User: What surface does this antibody Fv cover on its target, a NIPSNAP domain-containing protein from Pseudonocardiaceae?

Advisor: It covers a helical patch and the neighbouring strands, where exposed hydrophobic side chains lie among charged ones. The structures and the direction of every binding change are computed, with no measurement to confirm them.

User: Here are the sequences, numbered sequentially along each chain.

Target: MEFRCIKVRLHPGRRARAVEWMRSFGERYSEAVEAMNNNGLRHEVVFLGSDADGDYLLMMQASDDFAATTRAFLNSTLPIDREALAVLDDIGERGQELPVLVQLHANE

Starting Fv: VH: EVQLLESGGGLVQPGGSLRLSCAASGLSPYLTIMTWVRQAPGKGLEWVSGIRLRDGKTYYADSVKGRFTISRDNSKNTLYLQMNSLRAEDTAVYYCAKEFLFTGFFEYWGQGTLVTVSS VL: DIQMTQSPSSLSASVGDRVTITCRSSQGIEISLAWYQQKPEKAPQSLIYAASRLASGVPSRFSGSGSGTDFTLTISNLQPEDFATYYCQQTLSSSRTFGGGTKVEIK

Modelled complex:
Amino acid sequence: MEFRCIKVRLHPGRRARAVEWMRSFGERYSEAVEAMNNNGLRHEVVFLGSDADGDYLLMMQASDDFAATTRAFLNSTLPIDREALAVLDDIGERGQELPVLVQLHANE
Amino acid sequence: EVQLLESGGGLVQPGGSLRLSCAASGLSPYLTIMTWVRQAPGKGLEWVSGIRLRDGKTYYADSVKGRFTISRDNSKNTLYLQMNSLRAEDTAVYYCAKEFLFTGFFEYWGQGTLVTVSS
Amino acid sequence: DIQMTQSPSSLSASVGDRVTITCRSSQGIEISLAWYQQKPEKAPQSLIYAASRLASGVPSRFSGSGSGTDFTLTISNLQPEDFATYYCQQTLSSSRTFGGGTKVEIK
């Protein structure tokens, strides 16, 4: 199980759209889980932040194979994934991976 | 798998024009920036230009602004670089590349096409 | 623009050696750094991204480390196919600047 954190810098004025999109997964939870199973994404937690340069998302993810997960996501035909691709393309300016300093698992 | 193949290089006079093409396969239109990177003979790599495939937003290095135009035809899966007002210092092998999402990391590279600008 | 400085510009080593190449950025870039390998007369190939993550298909004898401004590419157990020029690249800013390259030659 590998972990990564991607900081997605948002275009100016896109905070509300990002929040609306993220909250939609609560109402489409089973659909989101199906999409995660399809691409091999095991865990995802998304945080919203701000700094002097604007708003960003922190997308914290876990997968056994991120290369395969990313390819499956990009090629997915599931409606929720097609929406996610379109929204990220619209609201995201650039992505930056952040360092993992420590990885701890209680039951291992 | 993404595959990239450049074409259109050749010999051109200073002040002339040339259009490069990059035939691509295996691309998703989403979260994709396609890029031109060049390498002068015996020199290092230099980023030239990039384009977001879905909305067509373009980016240029200062050294080529106003002279080069990047474009794409999504129906043909082809990236273009129109090079005008060519100078001797534009002599290079030109590579097309695909960024990993929009992170700036060039995950896939073509094999390159040589542009020579000389009298 | 963020300037990238590589050292050395070239080095000679024998098969089986461990070699180390350094890259320094003009300002902090955290782990927004990539490495590429270019064999003679060939296109560059992706090697490492996010300072330490191996690109698909890259042998485990390659490793990357560093954060902030100072970065290192290490090749353990150098093989004949590793004779190449290596480039670092910052991925933080839109200007996509590369280092000047390090040529690894077989002694």

What do heavy-chain Leu31→Phe and light-chain Tyr49→Phe do?

Advisor: They are predicted to be tolerated, without displacing the starting design as the incumbent, the best so far. In CDR-H1, Phe31 keeps leucine's contacts with target Leu85, Leu88 and Asp89 but loses Leu74, so this helical patch seems to accept either hydrophobe. Framework Tyr49 only grazes the target.

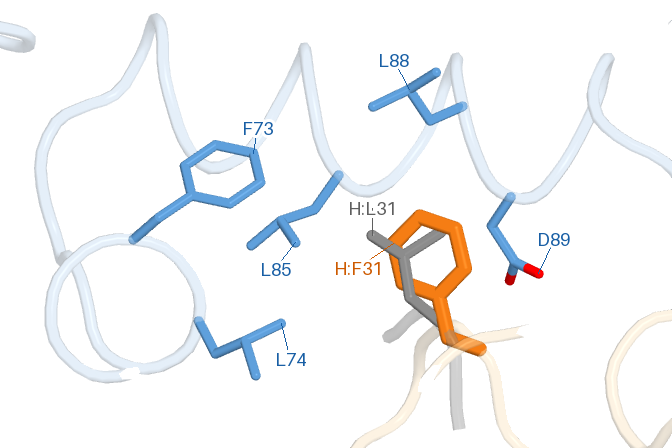
Heavy-chain Leu31→Phe near target Leu74, Leu85, Leu88 and Asp89, with the old side chain gray, the new orange and target residues blue. These views use one predicted model apiece and draw its polar contacts as dashes; a bond that most other predictions lack is treated as absent in the text.

User: What about heavy-chain Arg52→Gly with light-chain Leu92→Glu?

Advisor: Predicted affinity decreases. Arg52 in CDR-H2 forms a salt bridge with target Asp89 and hydrogen-bonds to the backbone of Asp89, Gly92 and Glu93. Glycine does none of this, and Glu92's new hydrogen bonds from CDR-L3 to target Arg94 and Gln96 apparently fail to compensate.

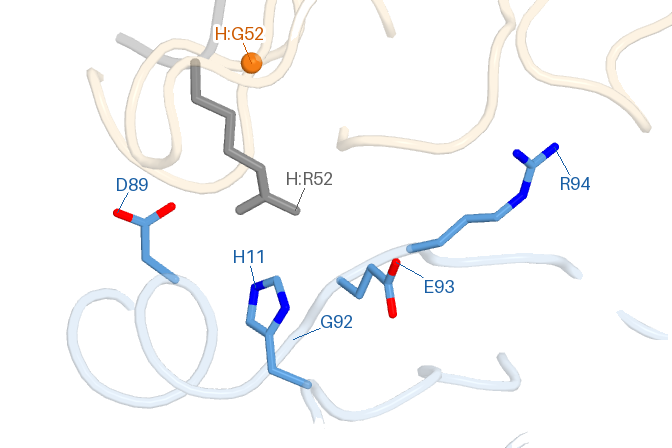
Heavy-chain Arg52→Gly near target Asp89, Gly92 and Glu93.

User: And heavy-chain Pro29→Asp with Tyr30→Gly?

Advisor: These are predicted to impair binding. Tyr30's ring rests on target Leu85 and Ala86; with glycine, that packing disappears and the Fv shifts. Position 29 makes little contact either way, though losing proline may also loosen CDR-H1.

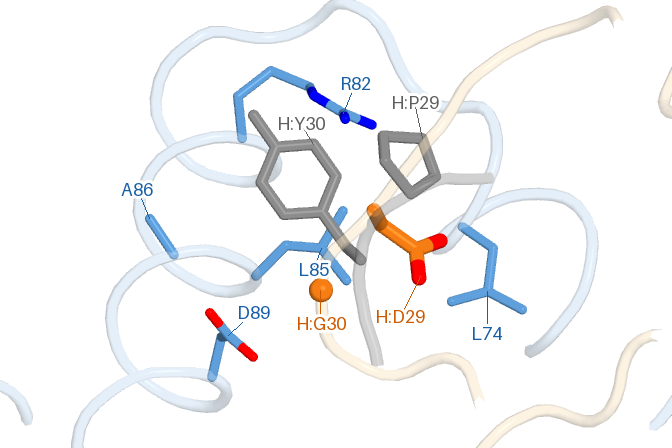
Heavy-chain Tyr30→Gly and Pro29→Asp near target Leu74, Leu85 and Ala86.

User: How do heavy-chain Ser28→Asp and Leu101→Asp fare?

Advisor: They bring a large predicted loss, and the complex cannot be modelled reliably. Leu101 in CDR-H3 lies against target Thr70 and Leu74, while Ser28 skims Leu74. Placing carboxylates beside that hydrophobic surface is probably costly.

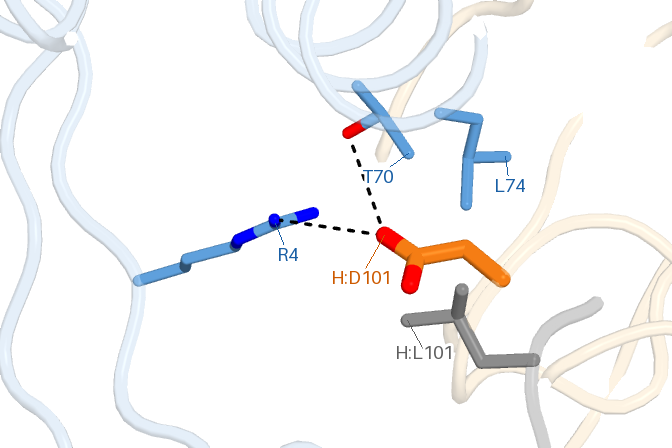
Heavy-chain Leu101→Asp near target Thr70 and Leu74.

User: What about heavy-chain Leu31→Tyr with light-chain Ala50→Gly?

Advisor: Predicted affinity decreases sharply, with no dependable binding geometry. Since phenylalanine is tolerated at 31, tyrosine's hydroxyl may suit the target's leucines poorly. However, CDR-L2 also loses the Ala50 methyl that touches target Glu97, so the cause is uncertain.

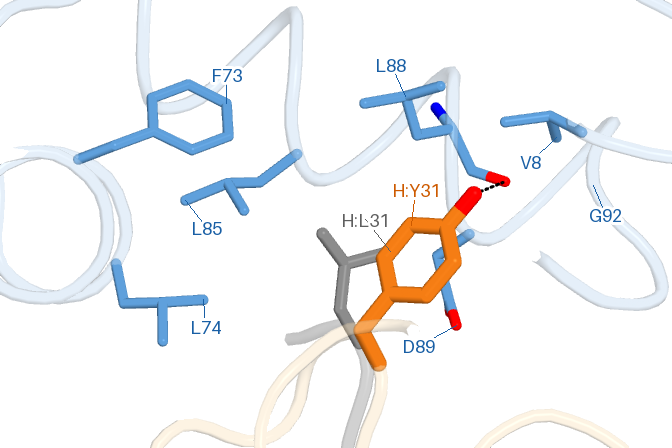
Heavy-chain Leu31→Tyr near target Leu74, Leu85 and Leu88.

User: And heavy-chain Phe100→Tyr with Leu101→Ile?

Advisor: The pair is predicted to improve binding and becomes the incumbent. Tyr100 keeps phenylalanine's contact with target Thr70 and adds Leu74. Ile101 leaves those residues and forms a backbone hydrogen bond with target Gly95, while heavy-chain Phe102 reaches target Ile6. CDR-H3 seems to settle better as a whole.

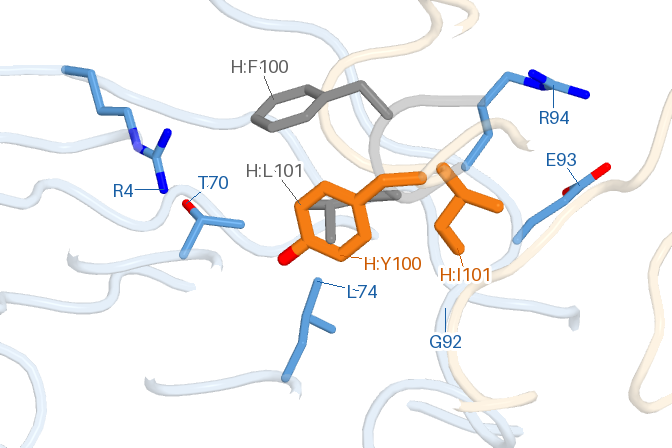
Heavy-chain Leu101→Ile and Phe100→Tyr near target Thr70, Leu74 and Arg94.

User: What follows from heavy-chain Tyr59→Asn with Tyr100→Gly?

Advisor: The result is a large predicted loss. Glycine leaves no ring to cover target Thr70 and Leu74 and may make CDR-H3 too flexible. Position 59 in CDR-H2 has no lasting target contact either way, making 100 the likelier cause.

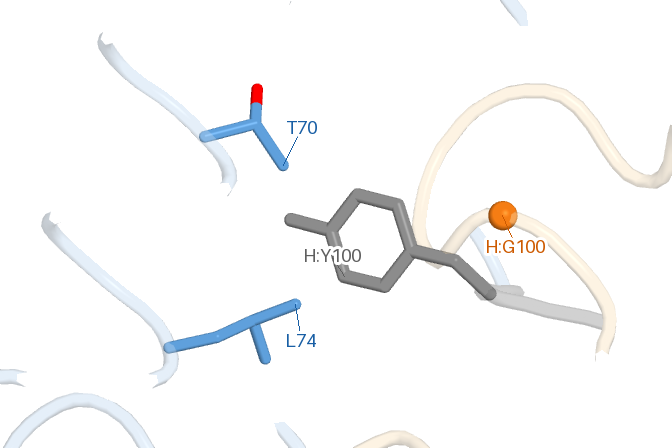
Heavy-chain Tyr100→Gly near target Thr70 and Leu74.

User: And heavy-chain Lys57→His with Phe102→Thr?

Advisor: They are predicted to be very damaging. Phe102 nestles against target Ile6, Val8, Leu88 and Gly95, whereas the small, polar threonine reaches only Ile6, probably leaving this hydrophobic site underfilled. In CDR-H2, His57 loses lysine's faint contact with target Glu93.

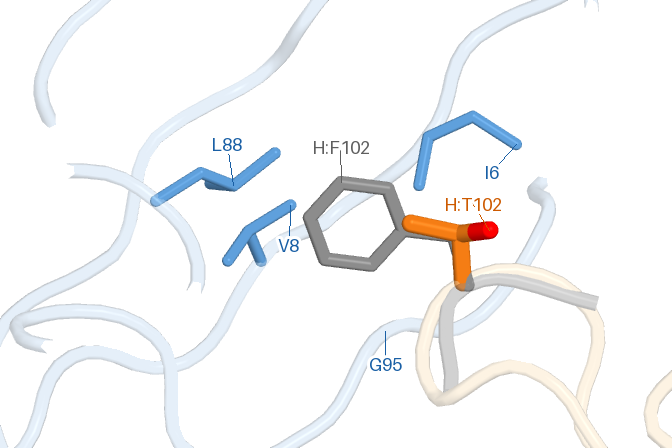
Heavy-chain Phe102→Thr near target Ile6, Val8, Leu88 and Gly95.

User: What about heavy-chain Lys98→Phe with Phe102→Trp?

Advisor: Predicted affinity decreases greatly. Trp102 touches target Ile6, Val8, Leu88 and Met59, but heavy-chain Ile101 loses its backbone bond to target Gly95. The larger ring may displace the loop, or Phe98, which makes no stable target contact, may disturb its base.

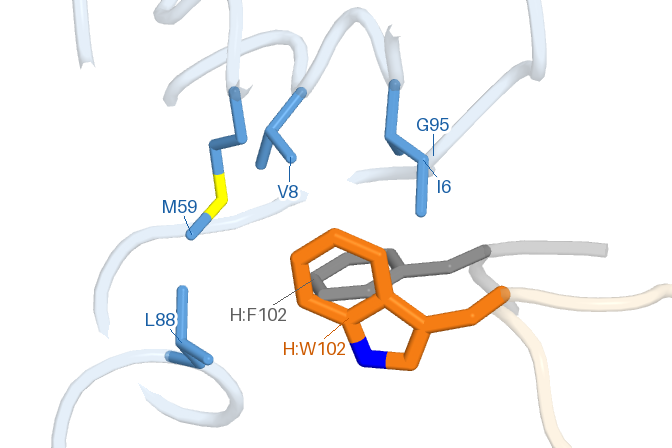
Heavy-chain Phe102→Trp near target Ile6, Val8, Met59 and Leu88.

User: How do heavy-chain Arg54→Asn and Lys98→Leu compare?

Advisor: Predicted affinity is essentially unchanged, and the incumbent stays. In CDR-H2, Asn54 still touches target Asp89 but loses arginine's contact with Asp90. Leu98 gives up only a marginal contact with target Leu74. Neither positive charge looks essential here.

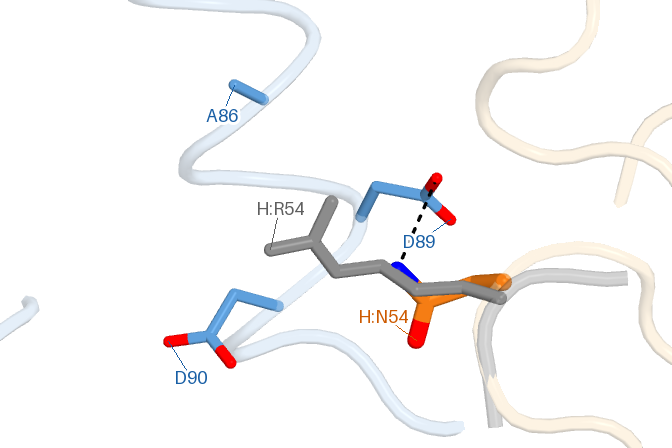
Heavy-chain Arg54→Asn near target Asp89 and Asp90.

User: And heavy-chain Gly104→Asn with light-chain Ser94→Arg?

Advisor: This mutant is predicted to be advantageous and becomes the incumbent. Neither original residue engages the target. From CDR-H3, Asn104 hydrogen-bonds to target Arg94 and the Gly95 backbone. From CDR-L3, the new arginine bonds to the target's Glu93 backbone, and light-chain Thr91 and Leu92 add backbone bonds to target Arg94. This network plausibly outweighs the repulsion between the two arginines.

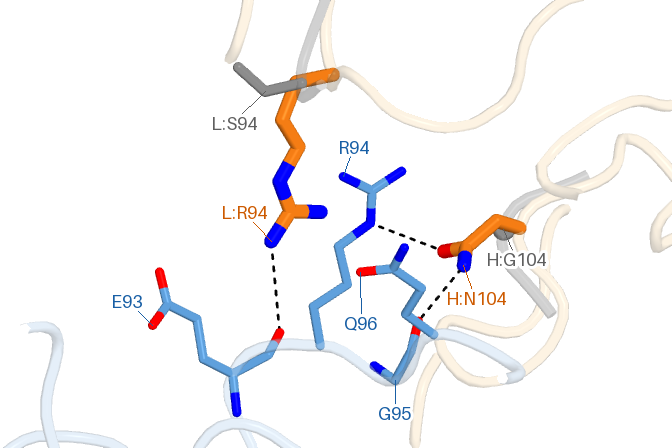
Heavy-chain Gly104→Asn and light-chain Ser94→Arg near target Glu93, Arg94 and Gly95.

User: What do heavy-chain Ile101→Trp and light-chain Glu30→Leu do?

Advisor: Predicted affinity increases, and both are carried forward. Trp101 keeps the backbone bond to target Gly95, spreads across Val8, Leu88, Gly92 and Arg94, and hydrogen-bonds to Asp89. Indole seems well matched, offering a broad face and a hydrogen-bond donor. Heavy-chain Phe102 now rests on target Thr70. In CDR-L1, Leu30 meets target Pro99 where glutamate has no lasting contact, so either edit may contribute.

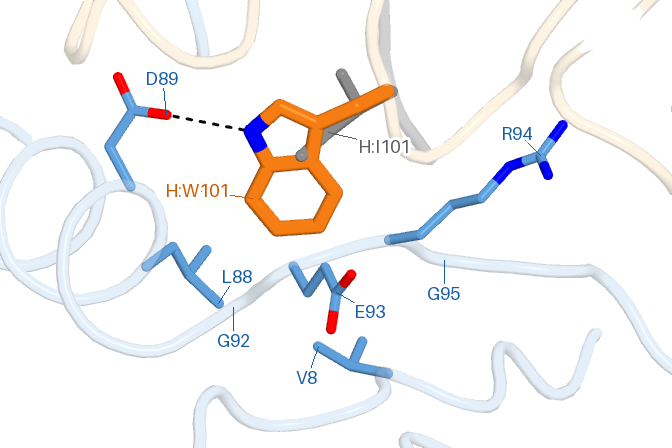
Heavy-chain Ile101→Trp near target Val8, Leu88, Asp89, Arg94 and Gly95.

User: What about heavy-chain Arg52→Gly with light-chain Arg53→Tyr?

Advisor: These are predicted to impair binding severely. Arg52's network around target Asp89 vanishes again. In CDR-L2, Tyr53 keeps a hydrogen bond to the target's Phe3 backbone but cannot replace arginine's salt bridges with Glu2 and Glu97. Two acidic sites thus lose their partners together.

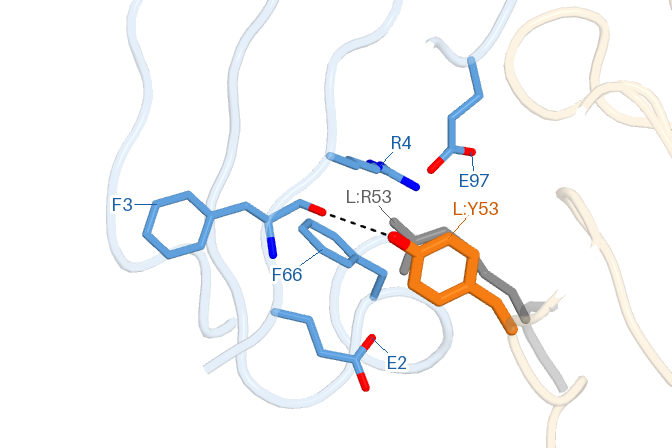
Light-chain Arg53→Tyr near target Glu2, Phe3 and Glu97.

User: And heavy-chain Trp101→Tyr with light-chain Arg94→Glu?

Advisor: A large predicted loss results. Tyr101 only brushes target Asp89 and Gly95, losing tryptophan's packing and hydrogen bonds, so an aromatic ring alone seems insufficient. Light-chain Glu94 finds no steady partner, despite the nearby target Arg94.

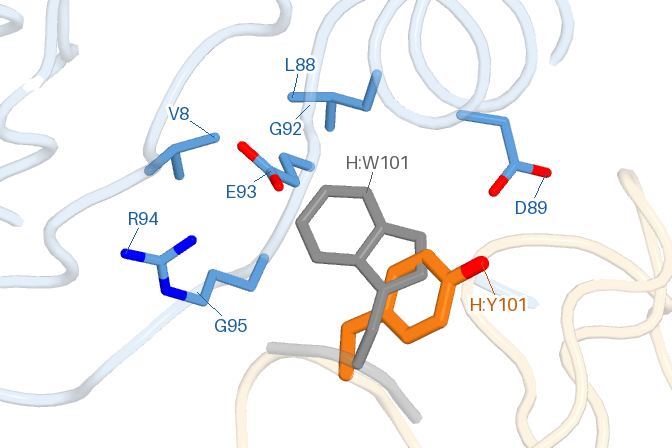
Heavy-chain Trp101→Tyr near target Val8, Leu88, Asp89 and Gly95.

User: How do heavy-chain Tyr30→Phe and Leu31→Lys fare?

Advisor: Predicted affinity decreases steeply. Phe30 still covers target Leu85 and Ala86, trading Arg82 for Asp89. Lys31 keeps only target Leu85, losing Leu88 and the backbone bond to Asp89. A charge on this hydrophobic patch is the likelier problem.

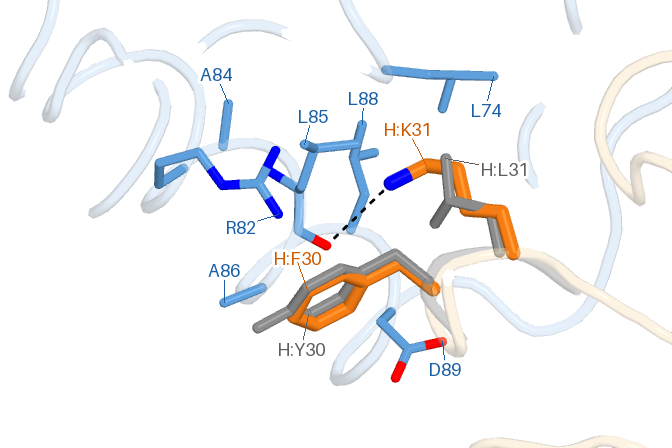
Heavy-chain Leu31→Lys and Tyr30→Phe near target Leu85, Ala86, Leu88 and Asp89.

User: And light-chain Ser32→Asp with Arg94→Lys?

Advisor: The pair is predicted to be damaging. Asp32 in CDR-L1 preserves serine's hydrogen bond to target Gln96. Lys94 loses the packing against target Arg94, as does heavy-chain Asn104 its hydrogen bond there. Arginine's flat guanidinium may offer something that charge alone does not.

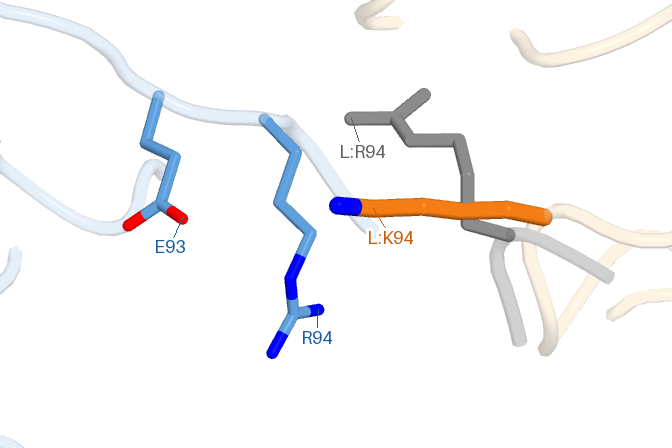
Light-chain Arg94→Lys near target Glu93 and Arg94.

User: What about light-chain Arg53→Ile with Thr91→Ser?

Advisor: They are predicted to impair binding greatly. Ile53 loses the salt bridges to target Glu2 and Glu97 and the bond to Phe3's backbone. Ser91 loses threonine's backbone bonds to target Arg94 and Gln96, perhaps because CDR-L3 shifts. Both losses probably matter.

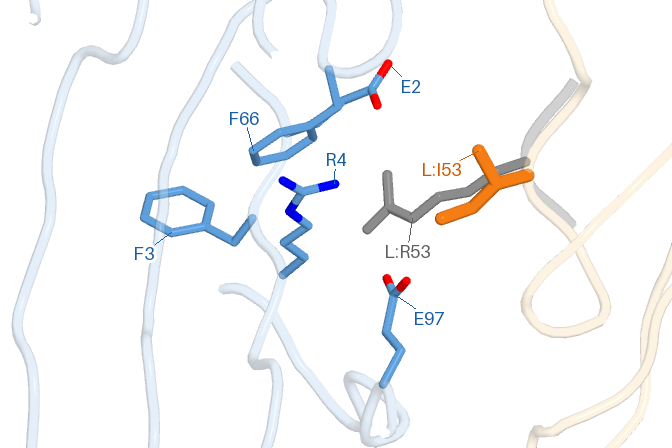
Light-chain Arg53→Ile near target Glu2, Phe3 and Glu97.

User: And heavy-chain Trp101→Leu with light-chain Arg94→Glu?

Advisor: Predicted affinity decreases. Leu101 keeps target Arg94 and the Gly95 backbone bond but loses Val8, Leu88 and Asp89. Light-chain Glu94 now forms a salt bridge with target Arg94, apparently too little to compensate. The loss is milder than with Tyr101 and the same glutamate, suggesting that leucine preserves the loop's fit better.

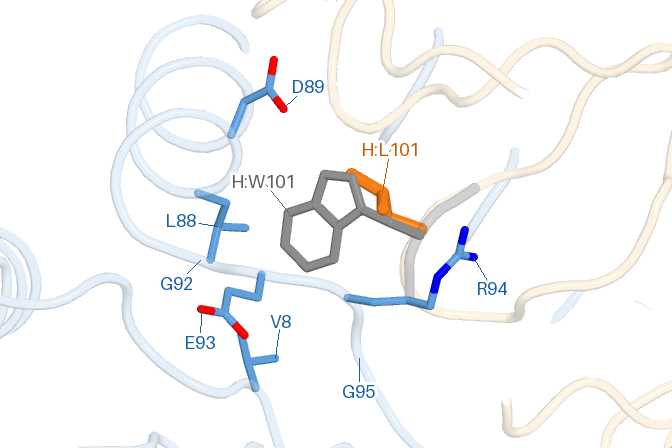
Heavy-chain Trp101→Leu near target Val8, Leu88, Asp89, Arg94 and Gly95.

User: Which design is best overall?

Advisor: It is the incumbent, carrying heavy-chain Phe100→Tyr, Leu101→Trp and Gly104→Asn, plus light-chain Glu30→Leu and Ser94→Arg. It shows a large predicted gain over the start, with a confidently modelled interface.

Final Fv: VH: EVQLLESGGGLVQPGGSLRLSCAASGLSPYLTIMTWVRQAPGKGLEWVSGIRLRDGKTYYADSVKGRFTISRDNSKNTLYLQMNSLRAEDTAVYYCAKEYWFTNFFEYWGQGTLVTVSS VL: DIQMTQSPSSLSASVGDRVTITCRSSQGILISLAWYQQKPEKAPQSLIYAASRLASGVPSRFSGSGSGTDFTLTISNLQPEDFATYYCQQTLSRSRTFGGGTKVEIK

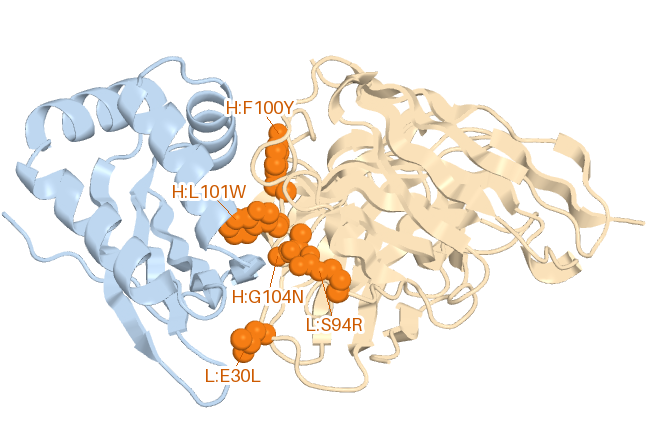
The whole final complex, with the target pale blue, the binder pale orange and side chains that differ from the start as orange spheres.

User: What does this target want from a binder?

Advisor: The predictions favor hydrophobic cover framed by polar contacts, though paired edits leave individual contributions uncertain. On the heavy chain, they favor a ring at 30 and a nonpolar residue at 31 against the target's Leu85 helix, Tyr100 and Phe102 over target Leu74 and Thr70, and Trp101 spanning target Val8, Leu88 and Gly95.

Around that core, they favor heavy-chain Arg52 at target Asp89 and light-chain Arg53 at target Glu2 and Glu97. Heavy-chain Asn104 and CDR-L3, with arginine at 94, hold the target strand from Arg94 to Gln96, while light-chain Leu30 covers target Pro99.

They disfavor replacing those arginines, putting glycine in place of the contacting rings, lysine or tyrosine at heavy-chain 31, aspartate or tyrosine at heavy-chain 101, and threonine or tryptophan at heavy-chain 102.